How can a protein grip a surface made largely of small, polar residues and backbone? This site on a DUF4325 domain-containing protein from unclassified Bdellovibrionales offers serines, threonines and glycines, with a few hydrophobic side chains and several acidic ones. The binder is a 75-residue minibinder.

Target sequence, possibly one domain of the protein: MKILMMNKYGSVLTGREFGKDTMEKIARNIEYPVCLDFLGVNSLGSSFADEVIIPIAKNQQNKITVQNVKTAVWDCLQDVATDGGIEIDRSIT

Starting binder: SPKELRYALQTLFAENLIEISAEQPDKRFTFNELVKIQQKRLPKISKVITQKGVRFLLKELRIPKRGDKYFIPLN

Folding the sequences together gives this model.
Amino acid sequence: MKILMMNKYGSVLTGREFGKDTMEKIARNIEYPVCLDFLGVNSLGSSFADEVIIPIAKNQQNKITVQNVKTAVWDCLQDVATDGGIEIDRSIT
Amino acid sequence: SPKELRYALQTLFAENLIEISAEQPDKRFTFNELVKIQQKRLPKISKVITQKGVRFLLKELRIPKRGDKYFIPLN
């Protein structure tokens, strides 16, 4: 399973337009399935997650593993997963 | 570019909320209190901190609200 480092795109990942720009960059080279690593990511916005996390999960059977998530980021991911009909599993750190 | 400036400002605003969450984890704030705190903590850009910008960020980060007060669980 490949690991995608989200901190490559910033420490604060918010906004739909930023999400669309980011997903465009990710899509060029992504090889599914991926695990998302959130080390160094302090905040995640729901619009950004809608544009990045949801499409990635949908390309791997609506399931995605995440790691190194601080509590605030995990709370956002859980809300987004519920709204978007995907399953997000957290590796314990 | 205007897009990159917007992303940088969103980063600064979010980081300020994270600091507030760490310093005052049990405190709840009205919308107007959050606008004023953001302006006070970021005085170099206080004129570009708008009610719309603060409202966007509260929605984007899904900051919980009870009545007219927000609890900021970003730490």

All structures and changes in binding here come from computation, not experiment. Each variant is made from, and compared with, the best design so far, called the parent. Replacements are always in the binder.

## Variant 1: L61F

Binder Leu61, in helix 3, only grazes target Thr14, Ser43, Leu44 and Gly45. What does a phenylalanine do here?

Result: Predicted affinity rises sharply, and this variant becomes the parent. Phe61 packs against those same residues, probably because its broad ring fills space that leucine leaves open. Binder Phe56 also settles against target Gly15, while binder Leu74 loses a backbone hydrogen bond to target Lys70.

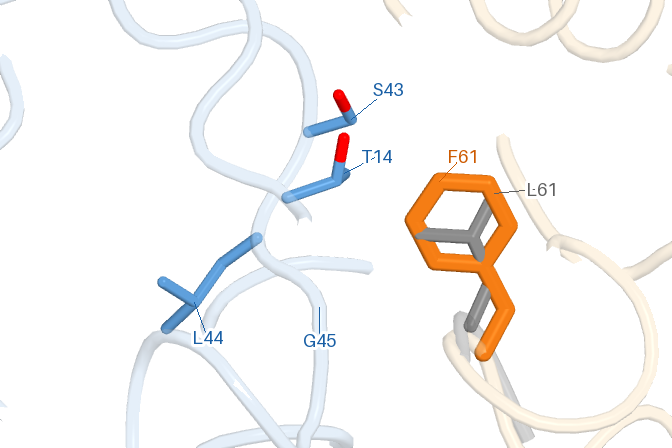
L61F beside target Thr14, Ser43, Leu44 and Gly45, with the old side chain gray, the new one orange and target residues blue. Each close-up shows one of several predicted models, with close polar atoms joined by dashes; the text goes by what most predictions agree on, which may be fewer bonds.

## Variant 2: E60G and N75L

Binder Glu60, in helix 3, lies against target Thr14, Gly45 and Ser47, and hydrogen-bonds to Ser46, Ser47 and the backbone of Gly15, Ser47 and Phe48. The binder's terminal Asn75 brushes target Ala72. How do glycine and leucine compare?

Result: The modelled interaction gets much weaker. No reliable pose emerges. Losing the glutamate's hydrogen bonds is a plausible cause, though the two replacements are not separated.

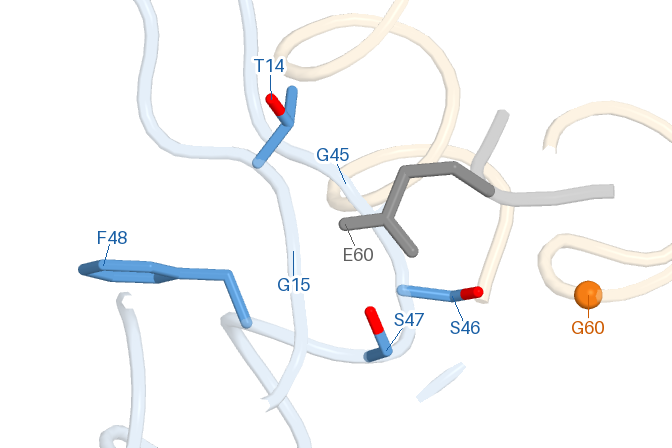
E60G laid onto the parent's pose, near target Thr14, Gly15 and Gly45 to Phe48.

## Variant 3: E19K

Binder Glu19, in helix 1, has no lasting contact with the target. Does reversing its charge matter?

Result: Predicted affinity falls steeply. Lys19 makes no lasting contact either, and binder Phe56 leaves target Gly15. The contacts do little to explain so large a loss.

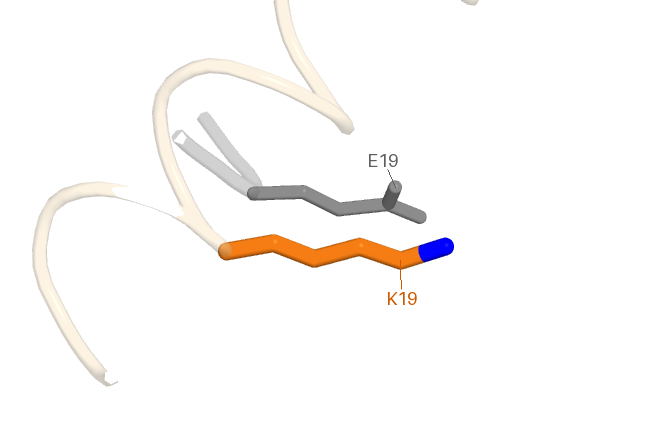
E19K, with no target residue near enough to draw.

## Variant 4: Y7H and Q10S

In binder helix 1, Tyr7 rests on target Glu17 and Phe18 and hydrogen-bonds to Asp21, while binder Gln10 skims target Thr14 and Gly15. What happens when both get shorter?

Result: The pair is predicted to be very harmful. His7 keeps only target Phe18, and Ser10 just grazes Thr14. Nearby contacts shift too, with binder Phe56 losing target Gly15. Reduced reach may be responsible, at either position.

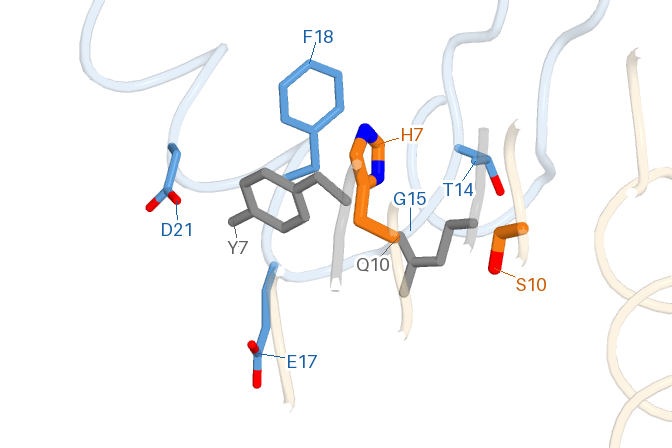
Y7H and Q10S with target Thr14, Gly15, Glu17, Phe18 and Asp21.

## Variant 5: E19K and G53Y

Neither binder Glu19 nor Gly53, in helix 3, steadily touches the target. What comes of combining Lys19 with Tyr53?

Result: The modelled interaction gets stronger, and both replacements join L61F in the parent. Neither new side chain holds a target contact, but binder Gln10 now hydrogen-bonds to target Thr14 and binder Ile18 meets target Ser43, while binder Lys3 stops packing against target Glu17. Comparison with variant 3 shows that Tyr53 helps when Lys19 is present, perhaps by adjusting how the helices sit.

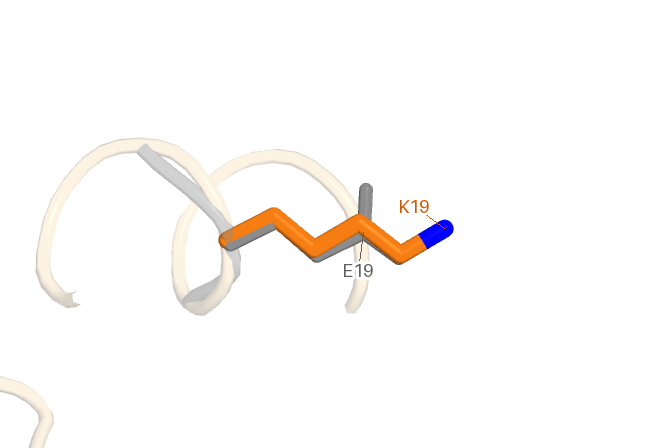
E19K, with no target residue within drawing range.

## Variant 6: K3L

Binder Lys3, early in helix 1, forms a salt bridge with target Asp21. How does a hydrophobic side chain fare?

Result: Predicted affinity falls. Leu3 merely brushes target Glu17 and cannot pair with an acid, so the missing salt bridge is the likely cost.

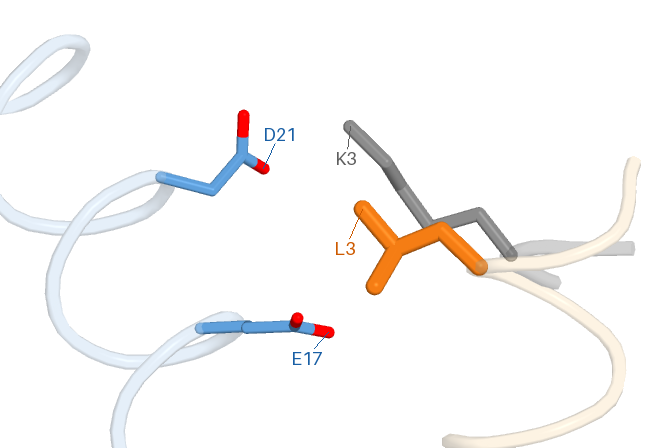
K3L with target Glu17 and Asp21.

## Variant 7: R62Q

Binder Arg62, in a loop, leans on target Ser46 and makes a salt bridge with Asp83. What does removing its charge do?

Result: The replacement is predicted to be harmless, with no real gain, and the parent stays. Gln62 keeps the Ser46 contact without the salt bridge. That ion pair may be worth little, as often happens when water competes for the charges.

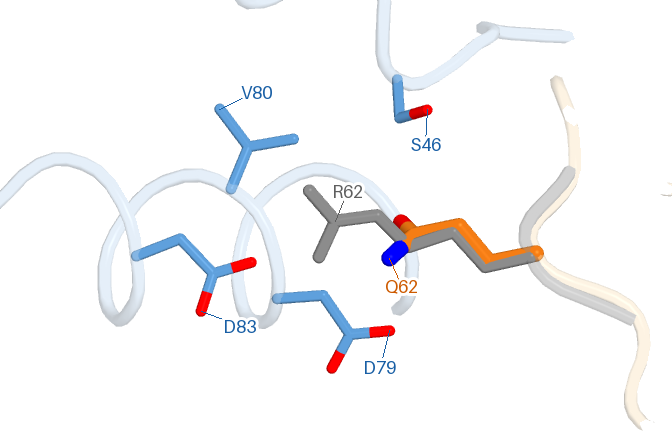
R62Q with target Ser46, Asp79, Val80 and Asp83.

## Variant 8: A14W and E60K

Binder Ala14, in helix 1, sits against target Val12, and binder Glu60 bonds to the target backbone. What follows from adding bulk at one and a positive charge at the other?

Result: Predicted affinity falls a long way, and the binder has no dependable placement. Lysine cannot accept hydrogen bonds as glutamate does, and tryptophan may crowd Val12. Either could be enough.

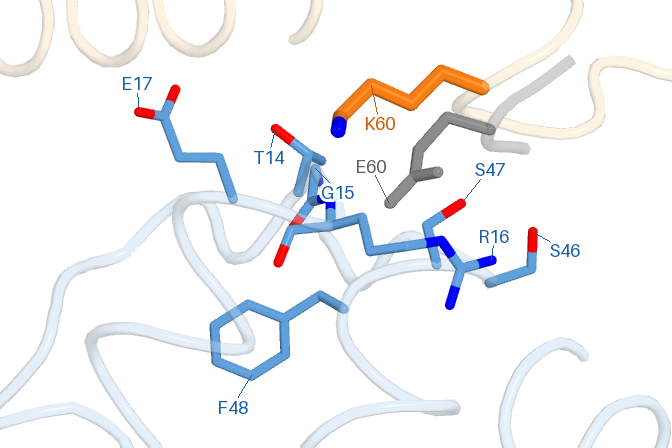
E60K laid onto the parent's pose, near target Thr14 to Glu17 and Ser46 to Phe48.

## Variant 9: E60L and L74K

Binder Glu60 both packs and hydrogen-bonds around target Ser47, while Leu74, in the binder's tail, lightly touches target Lys70 and Ala72. What if the first turns hydrophobic and the second charged?

Result: The modelled interaction becomes far weaker, with no trustworthy pose. Leucine at position 60 would probably cover polar backbone groups without giving them partners.

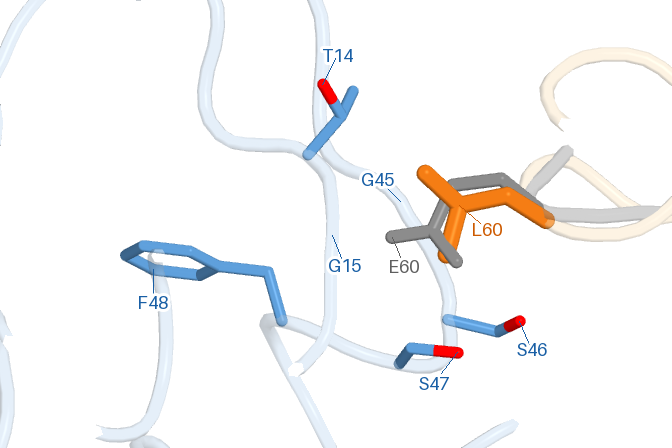
E60L overlaid on the parent's pose, beside target Thr14, Gly15 and Gly45 to Phe48.

## Variant 10: L74K

Binder Leu74 has only glancing contact with target Lys70 and Ala72. What does lysine do on its own?

Result: Predicted affinity is about unchanged, and the parent is kept. Lys74 has no steady contact; binder Asn75 gains a hydrogen bond to the backbone of target Asn42, and binder Ile18 loses target Ser43. This points to E60L as the cause of the loss in variant 9.

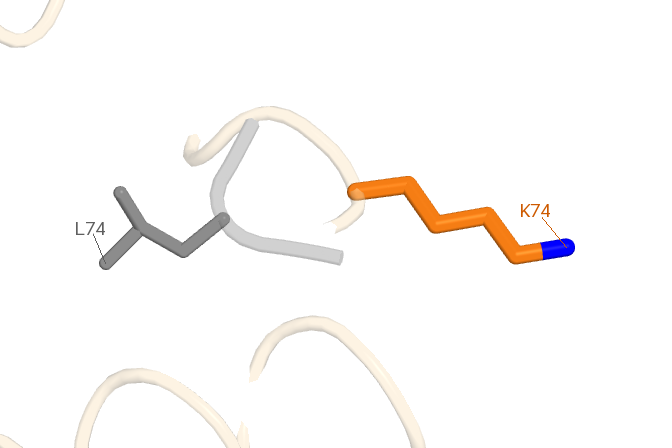
L74K, with the parent laid onto the new pose and no target residue close enough to show.

## Variant 11: K3R and E60L

Binder Lys3 pairs with target Asp21, and binder Glu60 with backbone at target Gly15, Ser47 and Phe48. How do arginine and leucine perform together?

Result: They are predicted to be very harmful, leaving no convincing pose. Arginine preserves the positive charge, so suspicion again falls on Leu60.

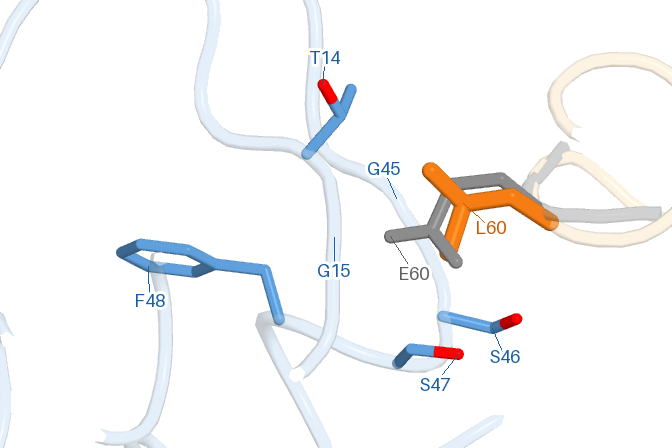
E60L placed on the parent's pose, with target Thr14, Gly15 and Gly45 to Phe48.

## Variant 12: E60T and N75Q

Binder Glu60 reaches the target backbone around Ser47, and binder Asn75 skims target Lys70, Thr71 and Ala72. What happens if both change but remain polar?

Result: Predicted affinity falls sharply, and the pose is uncertain. Threonine can hydrogen-bond, but it is short and neutral, probably a poor substitute for a carboxylate. N75Q is not tested alone.

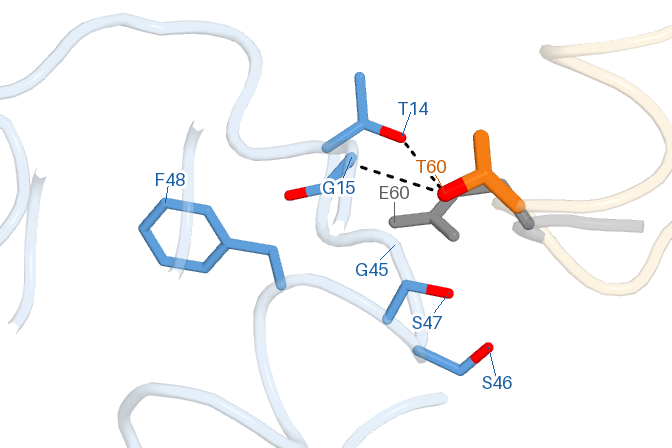
E60T with target Thr14, Gly15 and Gly45 to Phe48.

## Variant 13: E15K and L74M

Binder Glu15, in helix 1, grazes target Ser11 and Val12, as binder Leu74 does target Lys70 and Ala72. What do lysine and methionine bring?

Result: The modelled interaction gets weaker. Lys15 packs against Val12, and Met74 makes only faint contacts. The binder loses a hydrogen bond from Gln10 to target Thr14, along with the packing of its Ala14 on target Val12 and its Ile18 on target Asn42. Lys15 may unsettle helix 1, though its effect is not isolated.

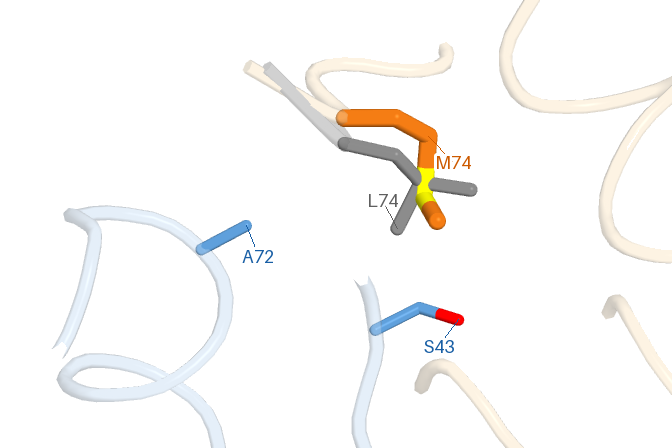
L74M with target Ser43 and Ala72.

## Variant 14: A14E and E15L

Binder Ala14 rests on target Val12, and neighboring Glu15 brushes target Ser11 and Val12. What if the acid moves to position 14 and leucine takes its old place?

Result: Predicted affinity falls greatly. Glu14 packs against target Val12 and Thr14 and hydrogen-bonds to Thr14 and Ser43, but binder Ile18 loses target Asn42 and Ser43, and binder Phe56 loses target Thr14. The new bonds may not repay the lost packing and the cost of partly burying a charge.

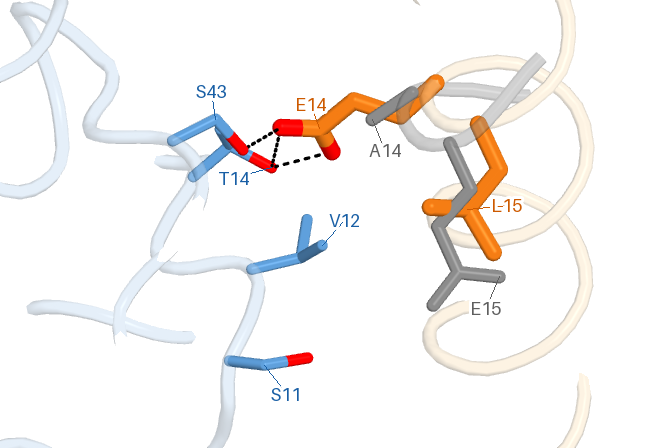
A14E and E15L with target Ser11, Val12, Thr14 and Ser43.

## Variant 15: N75D

Binder Asn75 lightly touches target Lys70, Thr71 and Ala72. Does an acid here make a difference?

Result: The modelled interaction holds about steady, and the parent stands. Asp75 only grazes Lys70 and Ala72 and forms no salt bridge, perhaps because the chain end is mobile.

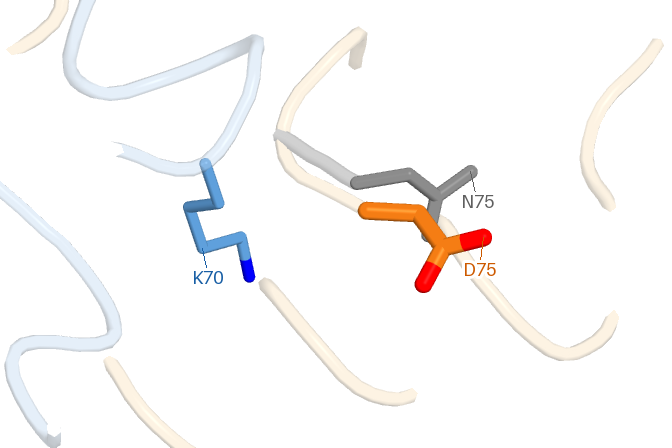
N75D with target Lys70.

## Variant 16: L74Q

Binder Leu74 sits at the fringe of target Lys70 and Ala72. How does a neutral, polar side chain compare?

Result: Glutamine is predicted to be harmless but is not carried forward. It holds no target contact, and binder Ile18 slips from target Asn42 and Ser43. As with lysine, this suggests that the leucine contributes little.

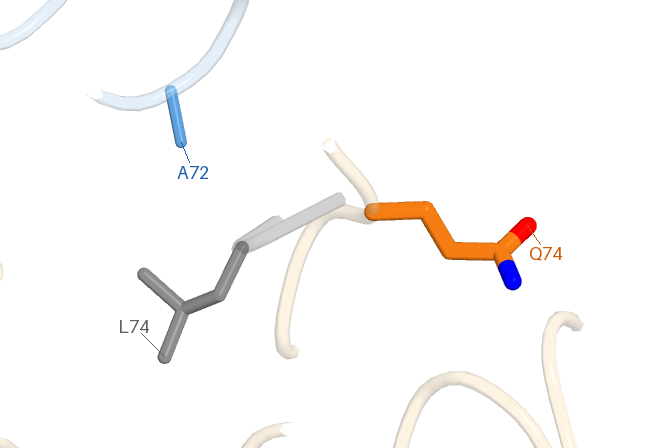
L74Q with target Ala72.

## Variant 17: Y7L

Binder Tyr7 lies against target Glu17 and Phe18 and hydrogen-bonds to Asp21. What happens without its ring and hydroxyl?

Result: Predicted affinity hardly moves, and the parent remains. Leu7 retains Phe18, while binder Lys3 and Arg62 gain packing on target Glu17 and Asp79 respectively, and binder Phe56 loses target Thr14. Hydrophobic contact with Phe18 may suffice. His7 also touches Phe18 in variant 4, so that loss may reflect histidine's polarity or Q10S.

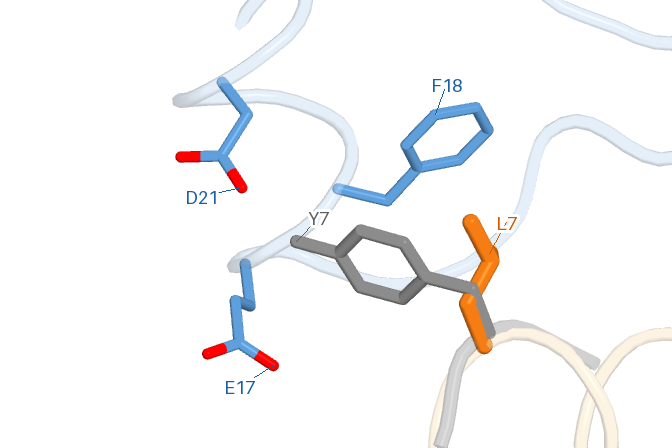
Y7L with target Glu17, Phe18 and Asp21.

## Variant 18: R6E and E60Q

Binder Arg6, in helix 1, forms a salt bridge with target Glu17, and binder Glu60 bonds to backbone at target Gly15, Ser47 and Phe48. What does reversing one charge and neutralizing the other do?

Result: The modelled interaction gets much weaker, and no pose is well supported. Glu6 may repel Glu17, while glutamine keeps glutamate's shape but trades an accepting oxygen for a donor. The two effects cannot be separated.

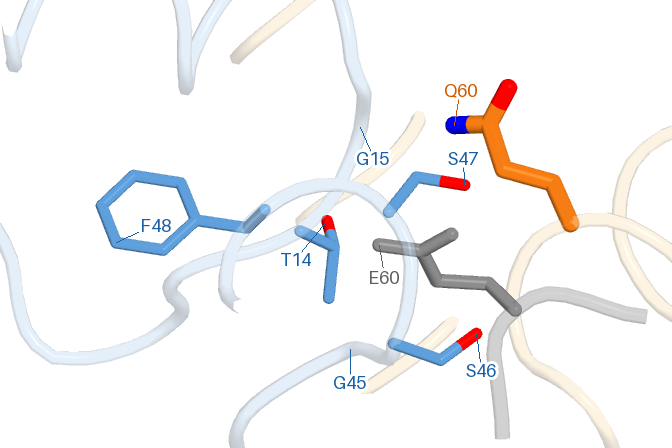
E60Q laid onto the parent's pose, near target Thr14, Gly15 and Gly45 to Phe48.

## Variant 19: A14P and F61W

Binder Ala14 meets target Val12, and binder Phe61 covers target Thr14, Ser43, Leu44 and Gly45. How do proline and a larger ring fare?

Result: Together they are predicted to be very harmful, and the binder cannot be placed reliably. Proline may distort helix 1, tryptophan may overfill its space, or both.

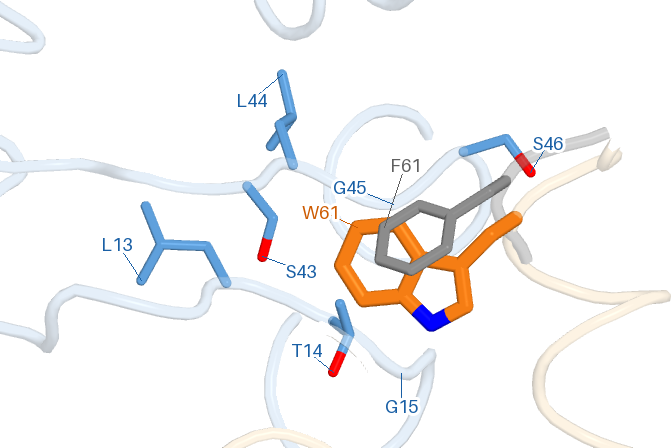
F61W laid onto the parent's pose, among target Leu13 to Gly15 and Ser43 to Ser46.

## What this target wants

The best design is variant 5, carrying L61F, E19K and G53Y. Its predicted affinity is far above that of the starting binder, and its interface is modelled with confidence.

Final binder: SPKELRYALQTLFAENLIKISAEQPDKRFTFNELVKIQQKRLPKISKVITQKYVRFLLKEFRIPKRGDKYFIPLN

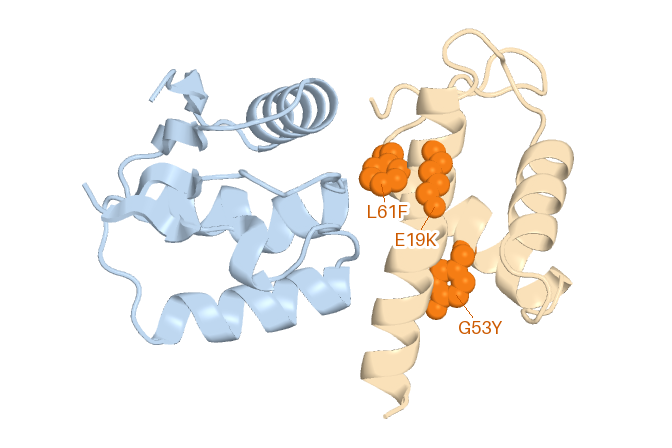
The final complex, with the target pale blue, the binder pale orange and side chains that differ from the start as orange spheres.

The predictions favor an interface centered on binder Glu60 and Phe61. The glutamate offers a carboxylate to the backbone of target Gly15, Ser47 and Phe48, and every variant replacing it loses a reliable pose, although each also carries a second replacement. The phenylalanine lays a flat ring against target Thr14 and Ser43 to Gly45.

Along binder helix 1, they favor a positive charge at position 3 for target Asp21, and tyrosine or leucine at position 7 for target Phe18. Paired replacements suggest, less firmly, keeping binder Arg6, Gln10, Glu15 and a small Ala14, and avoiding bulk, charge or proline at position 14. Binder Lys19 is favored only alongside Tyr53, for reasons the contacts leave unclear. Binder positions 62, 74 and 75 tolerate the single polar replacements tried, but offer no predicted gain.